# Side-chain swaps in an antibody Fv directed at ribosomal silencing factor RsfS

The target was ribosomal silencing factor RsfS from Armatimonadota, a member of a protein family that keeps the ribosomal subunits from joining. The site addressed by the antibody Fv combined loops, strands and a helical stretch.

Target sequence: MKKTGVITAEEKLRVIASAADSVKAEEMVALDLRDLTIIADYFFICTGKSSIQIRAIADKVEEKMEERGLRKLRVEGYQEATWILLDYGDVVAHIMAAEQRAFYDIESFWSAAPRISIERLLEGQHESQRRTRHQDTVE

Starting Fv sequence: VH: EVQLVESGGGLVQPGGSLRLSCAASGFTVGSYVMNWVRQAPGKGLEWVSWIRAGSGDTYYADSVKGRFTISRDNAKNSLSLQMNSLRDEDTAVYYCARIPTDGFLIKMDVWGQGTTVTVSS VL: DIQMTQSPSSVSASVGDRVTITCRASQGINKLLAWYQQKPGKAPKFLIYAASNLQSGVPSRFSGSGSGTDFTLTISSLQPEDFATYYCLQLSRKALTFGGGTKVEIK

Predicted complex (target, then binder):
């Protein structure tokens, strides 16, 4: 019995990415800012097609983080839902309409930041599930 | 309204200690990167230290590393700077300032009015 | 640590003059540069973030430009309230660094 309410910034990033993916967030990007800024270790950026989906993504992220005992420090833009910011301190999630994402162009602003593979983040979740099922099959 | 008010400055001899406080109102200190910045008489601004939102990770300018300690009290909504082994060159006005954590709007957007520390024999 | 070289250290100017202040970073900082105005006895006042974006309430005669290592603050027509000291700040690294300041004085 290991992580009872303490998780790493990278594990927070995995939870956020998985939650956003489950609500069909588009164009997910994760930026490694640890060597570039004081405000966060990672940004997660994704696109929603409508204000309804943008809120749904934000709600799912909050739901999954709360399951780990983590509350957001603040939220911005939830009511209008063209750009919702969820601030978890060491990880900040940006859930944006395509038009707002293109206009502010956060990725170009942080072009020096290494990108973290979304596929690897999501496969980490699949690996845990596969290990559980593998243990069930024998013996 | 958002405000920061520093206190605890005064006259101290070299080698002495002093603790500065910064009271915040209108926002939660734990949600921002909080900073100390100082300015020696007739000189420019010098960043001293920050404490990160959430995690509380800290970072210090080389000139104060090992002597100063930044800390935060979320219950009192305040920031502190413990200054030990003070030197003449630590004489300055000390400001606290906040940085929002949204990332692309990186700025020290709110400053206090400062508290004066004088290190003199 | 990134060194910020700000020039000139001072400038004498008259009301109505165009004033240009420069900052050079020792390494690339993208657009992670802010500009501050400070009057004697007062805390710094925030002017510009991300090299070129004016903070709400800052007069349009102030403008900022640059990316990478070379940055400029321009006051297009100096007003009496603009006589002050100006500082750049890089926020691209964990150790934050101000430029040395530029004092704008009345001629």
């Amino acid at each position: 019995m290991k992580k009872t309410g303490v998780i790493t910034a990278e594990e927070k990033l995995r939870v956020i990415a998985s939650a956003a993916d489950s609500v069909k967030a588009e164009e997910m990007v994760a930026l490694d800012l640890r060597d570039l800024t004081i405000i966060a270790d990672y940004f997660f950026i994704c696109t929603g097609k409508s204000s309804i989906q943008i809120r749904a993504i934000a709600d799912k992220v909050e739901e999954k983080m709360e399951e780990r005992g983590l509350r957001k420090l603040r939220v911005e833009g939830y009511q209008e839902a063209t750009w919702i910011l969820l601030d978890y301190g060491d990880v900040v999630a940006h859930i944006m309409a395509a038009e707002q994402r293109a206009f502010y162009d956060i990725e170009s602003f942080w072009s020096a930041a290494p990108r973290i593979s979304i596929e690897r983040l999501l496969e980490g979740q699949h690996e845990s599930q596969r290990r559980t099922r593998h243990q069930d099959t024998v013996e | 309204e958002v405000q920061l008010v520093e206190s605890g400055g005064g006259l101290v001899q070299p080698g002495g200690s002093l603790r500065l406080s910064c009271a915040a109102s209108g926002f939660t200190v734990g949600s921002y990167v909080m900073n100390w910045v100082r300015q020696a008489p007739g000189k420019g601004l010098e960043w001293v230290s920050w404490i990160r939102a959430g995690s509380g990770d800290t970072y210090y300018a080389d000139s104060v590393k090992g002597r100063f300690t930044i800390s935060r009290d979320n219950a009192k909504n305040s920031l502190s700077l413990q200054m030990n082994s003070l030197r003449d060159e630590d004489t300055a006005v000390y400001y606290c300032a906040r940085i929002p954590t949204d990332g692309f709007l990186i700025k020290m957007d709110v400053w206090g009015q400062g508290t004066t520390v004088t290190v003199s024999s | 640590d990134i060194q910020m070289t700000q020039s000139p250290s001072s400038v004498s100017a008259s009301v109505g003059d165009r004033v240009t202040i420069t900052c050079r970073a020792s390494q690339g900082i993208n657009k992670l540069l802010a500009w501050y105005q400070q009057k004697p006895g007062k805390a710094p006042k925030f002017l510009i973030y991300a090299a070129s974006n004016l903070q709400s309430g800052v007069p349009s005669r102030f403008s900022g430009s640059g990316s990478g290592t070379d940055f400029t603050l321009t006051i297009s027509s100096l007003q009496p309230e603009d006589f002050a000291t100006y500082y750049c700040l890089q926020l691209s690294r964990k150790a934050l660094t101000f430029g040395g300041g530029t004092k704008v004085e009345i001629k």

Residues were numbered sequentially along each chain, without an antibody numbering scheme. No measurements entered this work; every structure and outcome was predicted.

In the starting model, the target loop bearing Ile38, Ile39 and Asp41 met heavy-chain Val33, Trp50, Arg52, Ile99 and Ile106, along with light-chain Leu96. The target's strands presented Arg74 and Trp83 to CDR-H3, while its helical residues Tyr104, Ile106, Phe109 and Trp110 formed a patch shared between CDR-H3 and the light chain. Each mutant was built from, and compared with, the best design up to that point, termed the template.

## Heavy-chain Asp102Pro

The predicted outcome of Asp102Pro for engagement of the target was a loss. The CDR-H3 aspartate had only grazed target Phe43, Arg74, Leu85 and His94, yet the proline mutant could not be placed reliably on the target. Proline restricts the backbone and removes an amide hydrogen, so it may have distorted the loop. The template was retained.

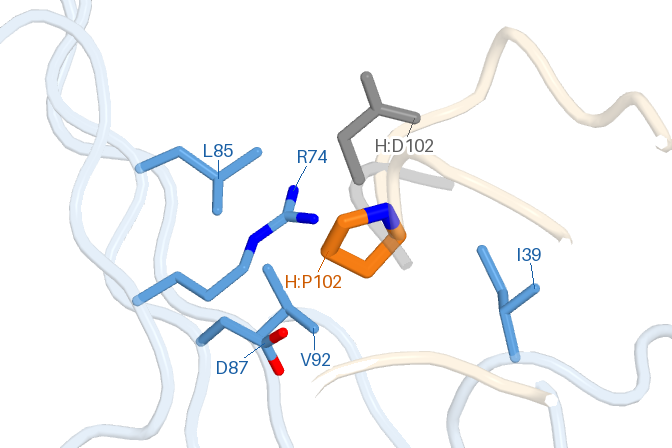
Heavy-chain Asp102Pro, with the old side chain in gray, the new one in orange, and target Ile39, Arg74, Leu85, Asp87 and Val92 in blue. Throughout, dashed lines are the polar contacts of just the one model drawn; some don't hold up in repeat predictions, and the text doesn't count them.

## Heavy-chain Thr101Leu/light-chain Arg93Gly

Introduced into the template, Thr101Leu/Arg93Gly produced a gain in predicted binding. In CDR-H3, Thr101 had hydrogen-bonded to target Arg74 and Asp87. Leucine instead lay against target Ile39, Leu85 and Val92, with a backbone hydrogen bond to Arg74. In CDR-L3, Arg93 had brushed target Asp35, Leu36 and Ile38, whereas glycine skimmed only Ile38. Elsewhere, heavy-chain Leu105 gained contact with target Phe109, and heavy-chain Ile106 lost contact with target Trp110.

Leucine plausibly suited its aliphatic surroundings, although neither swap was tested alone. Both were carried forward.

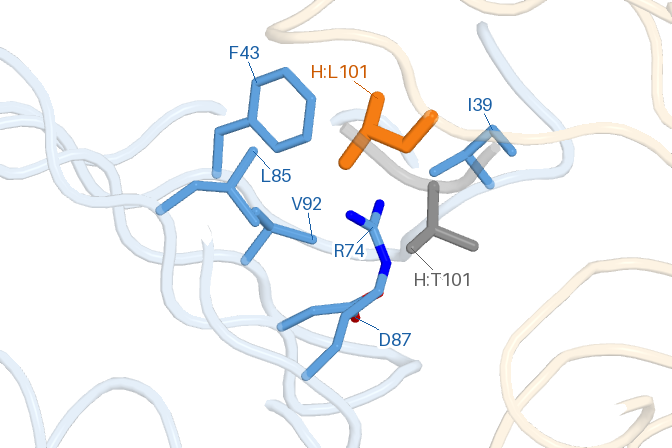
Heavy-chain Thr101Leu among target Ile39, Phe43, Arg74, Leu85, Asp87 and Val92.

## Heavy-chain Gly54Ala

Against the template, Gly54Ala was predicted to leave the Fv a far poorer binder. This CDR-H2 glycine had made marginal contact with target Leu73, and the mutant gave no dependable binding geometry. There may have been no room for a methyl group, or the loop may have needed backbone angles that glycine adopts most easily. The swap was discarded.

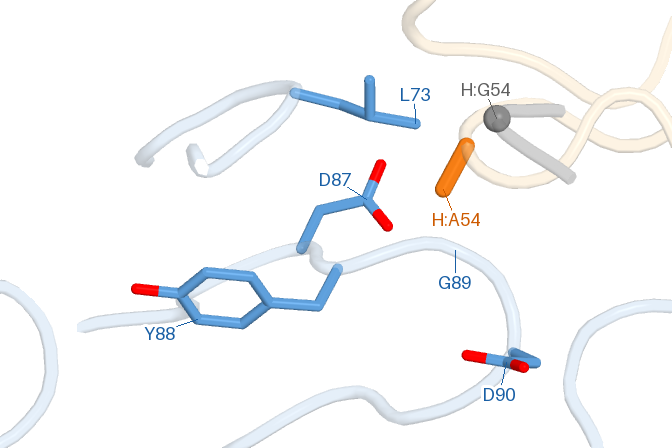
Heavy-chain Gly54Ala near target Leu73, Asp87, Tyr88, Gly89 and Asp90.

## Heavy-chain Phe104Tyr

For modelled engagement of the target, the outcome of Phe104Tyr was a loss. The CDR-H3 phenylalanine had nestled among target Phe43, Trp83, Tyr104, Ile106 and Phe109. Tyrosine kept the last three partners but lost the strand residues Phe43 and Trp83, while heavy-chain Ile106 regained target Trp110. The added hydroxyl was probably ill suited to this largely nonpolar pocket, and phenylalanine stayed in the template.

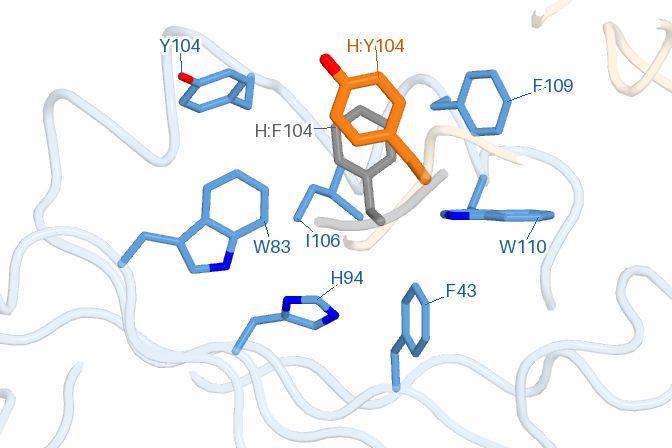
Heavy-chain Phe104Tyr with target residues including Phe43, Trp83, Tyr104, Ile106 and Phe109.

## Heavy-chain Gly30Met

Placed in the template, Gly30Met lowered predicted binding. The CDR-H1 glycine had sat at the edge of target Leu73, and with methionine the arrangement of the complex became uncertain. A long side chain may have been hard to accommodate, but the contacts did not establish a cause. Glycine was kept.

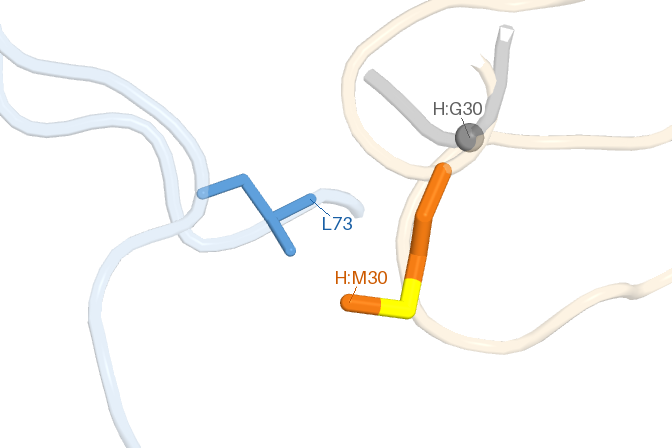
Heavy-chain Gly30Met beside target Leu73.

## Heavy-chain Gly56Asp

Relative to the template, Gly56Asp was predicted to make the Fv a better binder. Neither residue at this CDR-H2 position touched the target consistently, so contacts did not explain the gain. An effect on loop flexibility or overall charge was possible. The mutant became the template.

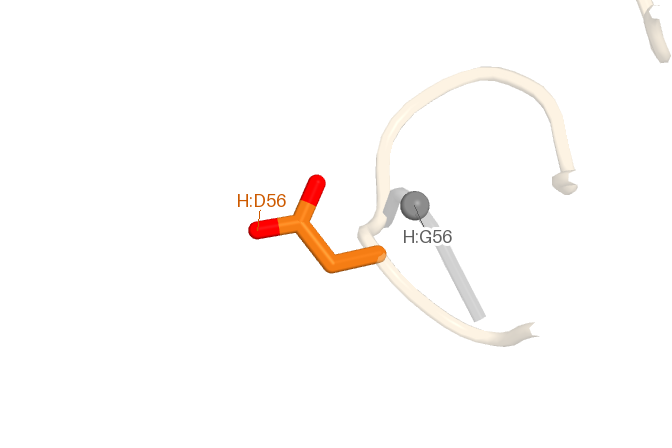
Heavy-chain Gly56Asp, with no target residue close enough to be drawn.

## Heavy-chain Tyr32Gln/Arg52Met

The computed outcome of Tyr32Gln/Arg52Met was a large loss of engagement. Tyr32 in CDR-H1 had no persistent target partner. Arg52 in CDR-H2, by contrast, had hydrogen-bonded to the backbone of target Ile38, rested on Ala40 and formed a salt bridge with Asp41. No trustworthy complex emerged for the mutant. Methionine can supply neither the charge nor the hydrogen-bond donors of arginine, making that swap the likelier cause, though it was not isolated. Both swaps were dropped.

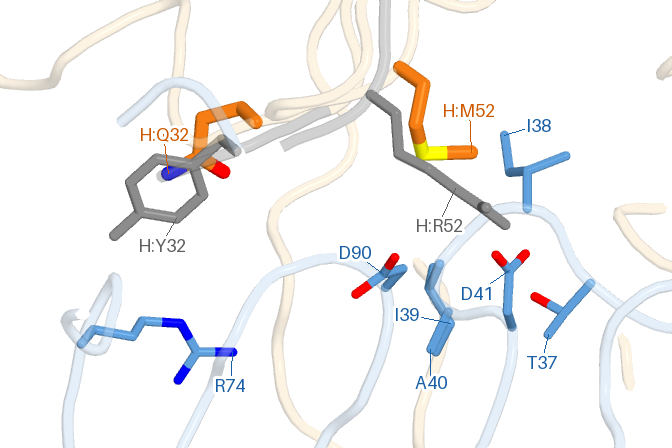
Heavy-chain Tyr32Gln/Arg52Met with target residues including Ile38, Ala40, Asp41 and Arg74.

## Light-chain Asn30Leu

Introduced into the template, Asn30Leu produced a gain in modelled binding. The CDR-L1 asparagine had hydrogen-bonded to the backbone of target Phe109, whereas leucine settled against target Leu36, Trp110 and Ala112. Covering this nonpolar patch was presumably worth more than a hydrogen bond for which water could compete. The swap was carried forward.

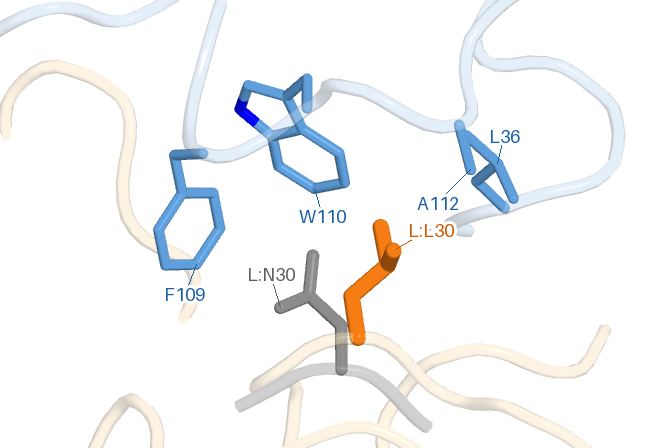
Light-chain Asn30Leu with target Leu36, Phe109, Trp110 and Ala112.

## Heavy-chain Phe104Tyr/Ile106Leu

Against the template, Phe104Tyr/Ile106Leu was predicted to yield a much poorer binder. Heavy-chain Phe104 had filled its aromatic-rich pocket and made a backbone hydrogen bond to target Trp110, while heavy-chain Ile106 had leaned on target Ile39. The mutant's position on the target was too uncertain to assign contacts. The loss exceeded that from Phe104Tyr alone, hinting that the altered branching of leucine added a cost, although the template had changed in between. Neither swap was kept.

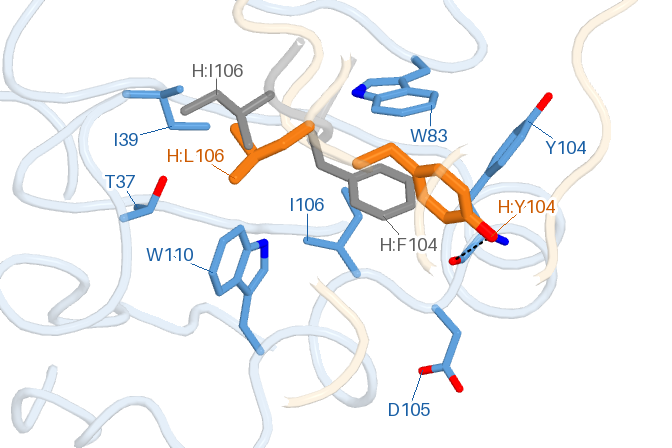
Heavy-chain Phe104Tyr/Ile106Leu with target residues including Ile39, Trp83, Tyr104, Ile106 and Trp110.

## Light-chain Leu30Gly

The outcome of Leu30Gly for predicted engagement was a loss. Leucine had covered target Leu36, Trp110 and Ala112, and glycine made no lasting contact in its place. Heavy-chain Val33 picked up target Ile39, but heavy-chain Phe104 lost target Phe43. The result supported the inference that nonpolar packing at this light-chain position was useful, and leucine remained.

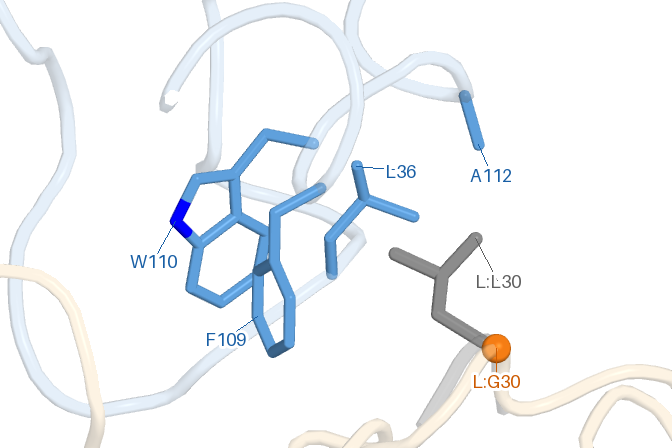
Light-chain Leu30Gly with target Leu36, Phe109, Trp110 and Ala112.

## Light-chain Leu30Trp

In the same template, Leu30Trp produced a large loss in computed binding. Tryptophan lay against target Phe109 instead of Leu36, Trp110 and Ala112, and light-chain Ser92 lost its hydrogen bond to the backbone of target Leu36. The indole was probably too bulky for the space leucine had occupied, suggesting that fit mattered as well as hydrophobicity. The swap was rejected.

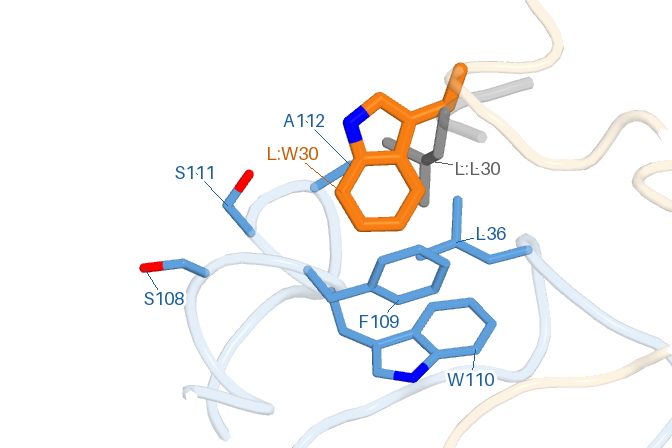
Light-chain Leu30Trp with target Leu36 and the stretch from Ser108 to Ala112.

## Heavy-chain Ser31Lys/light-chain Leu30Gly

Compared with the template, Ser31Lys/Leu30Gly was predicted to leave the Fv a far weaker binder. In CDR-H1, serine had scarcely reached target Leu73, whereas lysine lay along it and hydrogen-bonded to its backbone. The light-chain glycine again gave up target Leu36, Trp110 and Ala112, and heavy-chain Val33 again gained target Ile39. Because Leu30Gly alone had cost less in this template, lysine appeared to add to the damage despite its new contacts, which offered no explanation for that. The template stood.

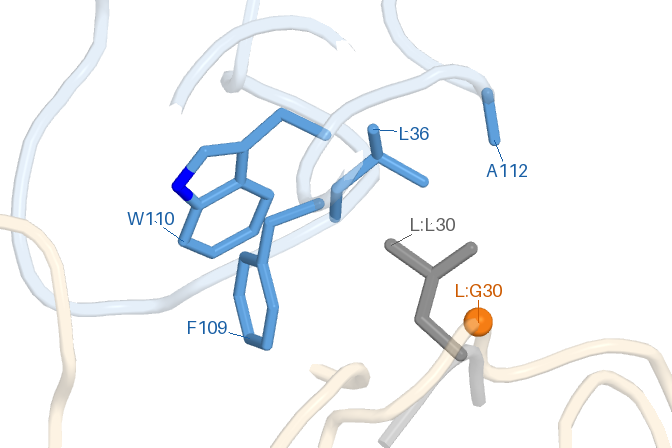
The light-chain Leu30Gly swap of this mutant, with target Leu36, Phe109, Trp110 and Ala112.

## Light-chain Gly93Ser

The modelled outcome of Gly93Ser was a loss of engagement. Both residues made only glancing contact with target Ile38, leaving the difference unexplained by contacts. CDR-L3 may have preferred the small size or backbone freedom of glycine, a reading compatible with the earlier mutant in which it replaced arginine. Glycine was retained.

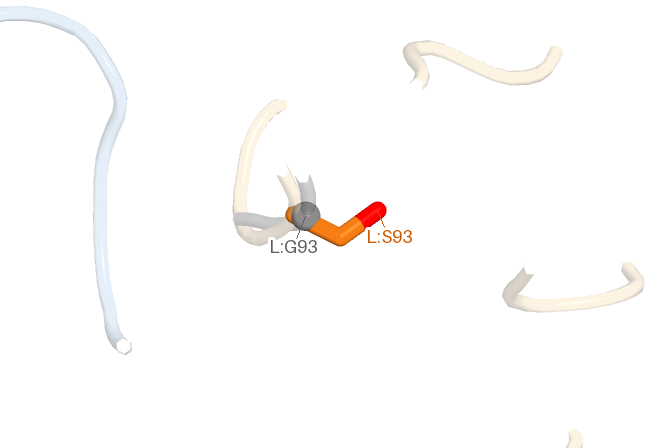
Light-chain Gly93Ser, with no target residue near enough to be shown.

## Heavy-chain Tyr32Glu/Pro100Met

Introduced into the template, Tyr32Glu/Pro100Met produced a gain in predicted binding. Tyr32 in CDR-H1 had by then lightly touched target Arg74, but glutamate made no stable contact, so no salt bridge could be invoked. In CDR-H3, proline and methionine alike only brushed target Ile39. Heavy-chain Ile106, however, recovered its packing against target Trp110. A subtle adjustment of CDR-H3 or long-range attraction to target Arg74 was conceivable, but neither swap could be credited separately. Both were kept.

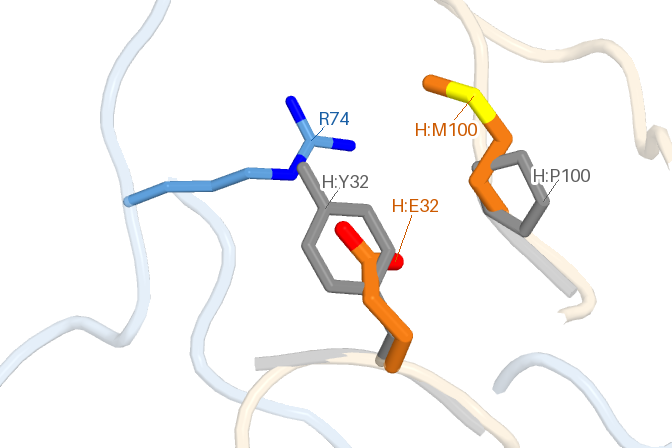
Heavy-chain Tyr32Glu/Pro100Met with target Arg74.

## The resulting design and the preferences of the site

The best design overall carried heavy-chain Tyr32Glu/Gly56Asp/Pro100Met/Thr101Leu and light-chain Asn30Leu/Arg93Gly. It was predicted to bind far better than the starting Fv, and its interface was modelled with confidence.

Final Fv sequence: VH: EVQLVESGGGLVQPGGSLRLSCAASGFTVGSEVMNWVRQAPGKGLEWVSWIRAGSDDTYYADSVKGRFTISRDNAKNSLSLQMNSLRDEDTAVYYCARIMLDGFLIKMDVWGQGTTVTVSS VL: DIQMTQSPSSVSASVGDRVTITCRASQGILKLLAWYQQKPGKAPKFLIYAASNLQSGVPSRFSGSGSGTDFTLTISSLQPEDFATYYCLQLSGKALTFGGGTKVEIK

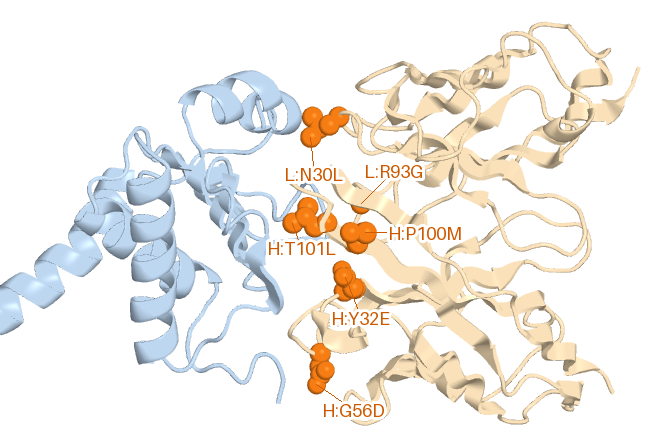
The whole final complex, with the target in pale blue, the Fv in pale orange, and side chains that differ from the start as orange spheres.

The predictions favored a largely hydrophobic interface with closely fitted side chains. In CDR-H3, this meant phenylalanine at 104 against target Trp83, Tyr104, Ile106 and Phe109, and leucine at 101, which finally lay against target Ile39, Phe43 and Val92. Aliphatic heavy-chain Leu105 and Ile106 joined light-chain Lys31, Leu32 and Ala50 around target Phe109 and Trp110. At light-chain position 30, a medium-sized nonpolar leucine on target Leu36 and Trp110 outperformed asparagine, glycine and tryptophan.

Along the target loop, the favored design combined aromatic heavy-chain Trp50 on target Ile38 with polar anchors: positively charged heavy-chain Arg52 at target Asp41, and light-chain Ser92 at the backbone of target Leu36. The predictions argued against a hydroxyl on heavy-chain Phe104, proline at heavy-chain 102, and the replacements tried for glycine at heavy-chain 30 and 54 and light-chain 93. On the less direct evidence of paired swaps, they also disfavored methionine at heavy-chain 52, leucine at heavy-chain 106 and lysine at heavy-chain 31.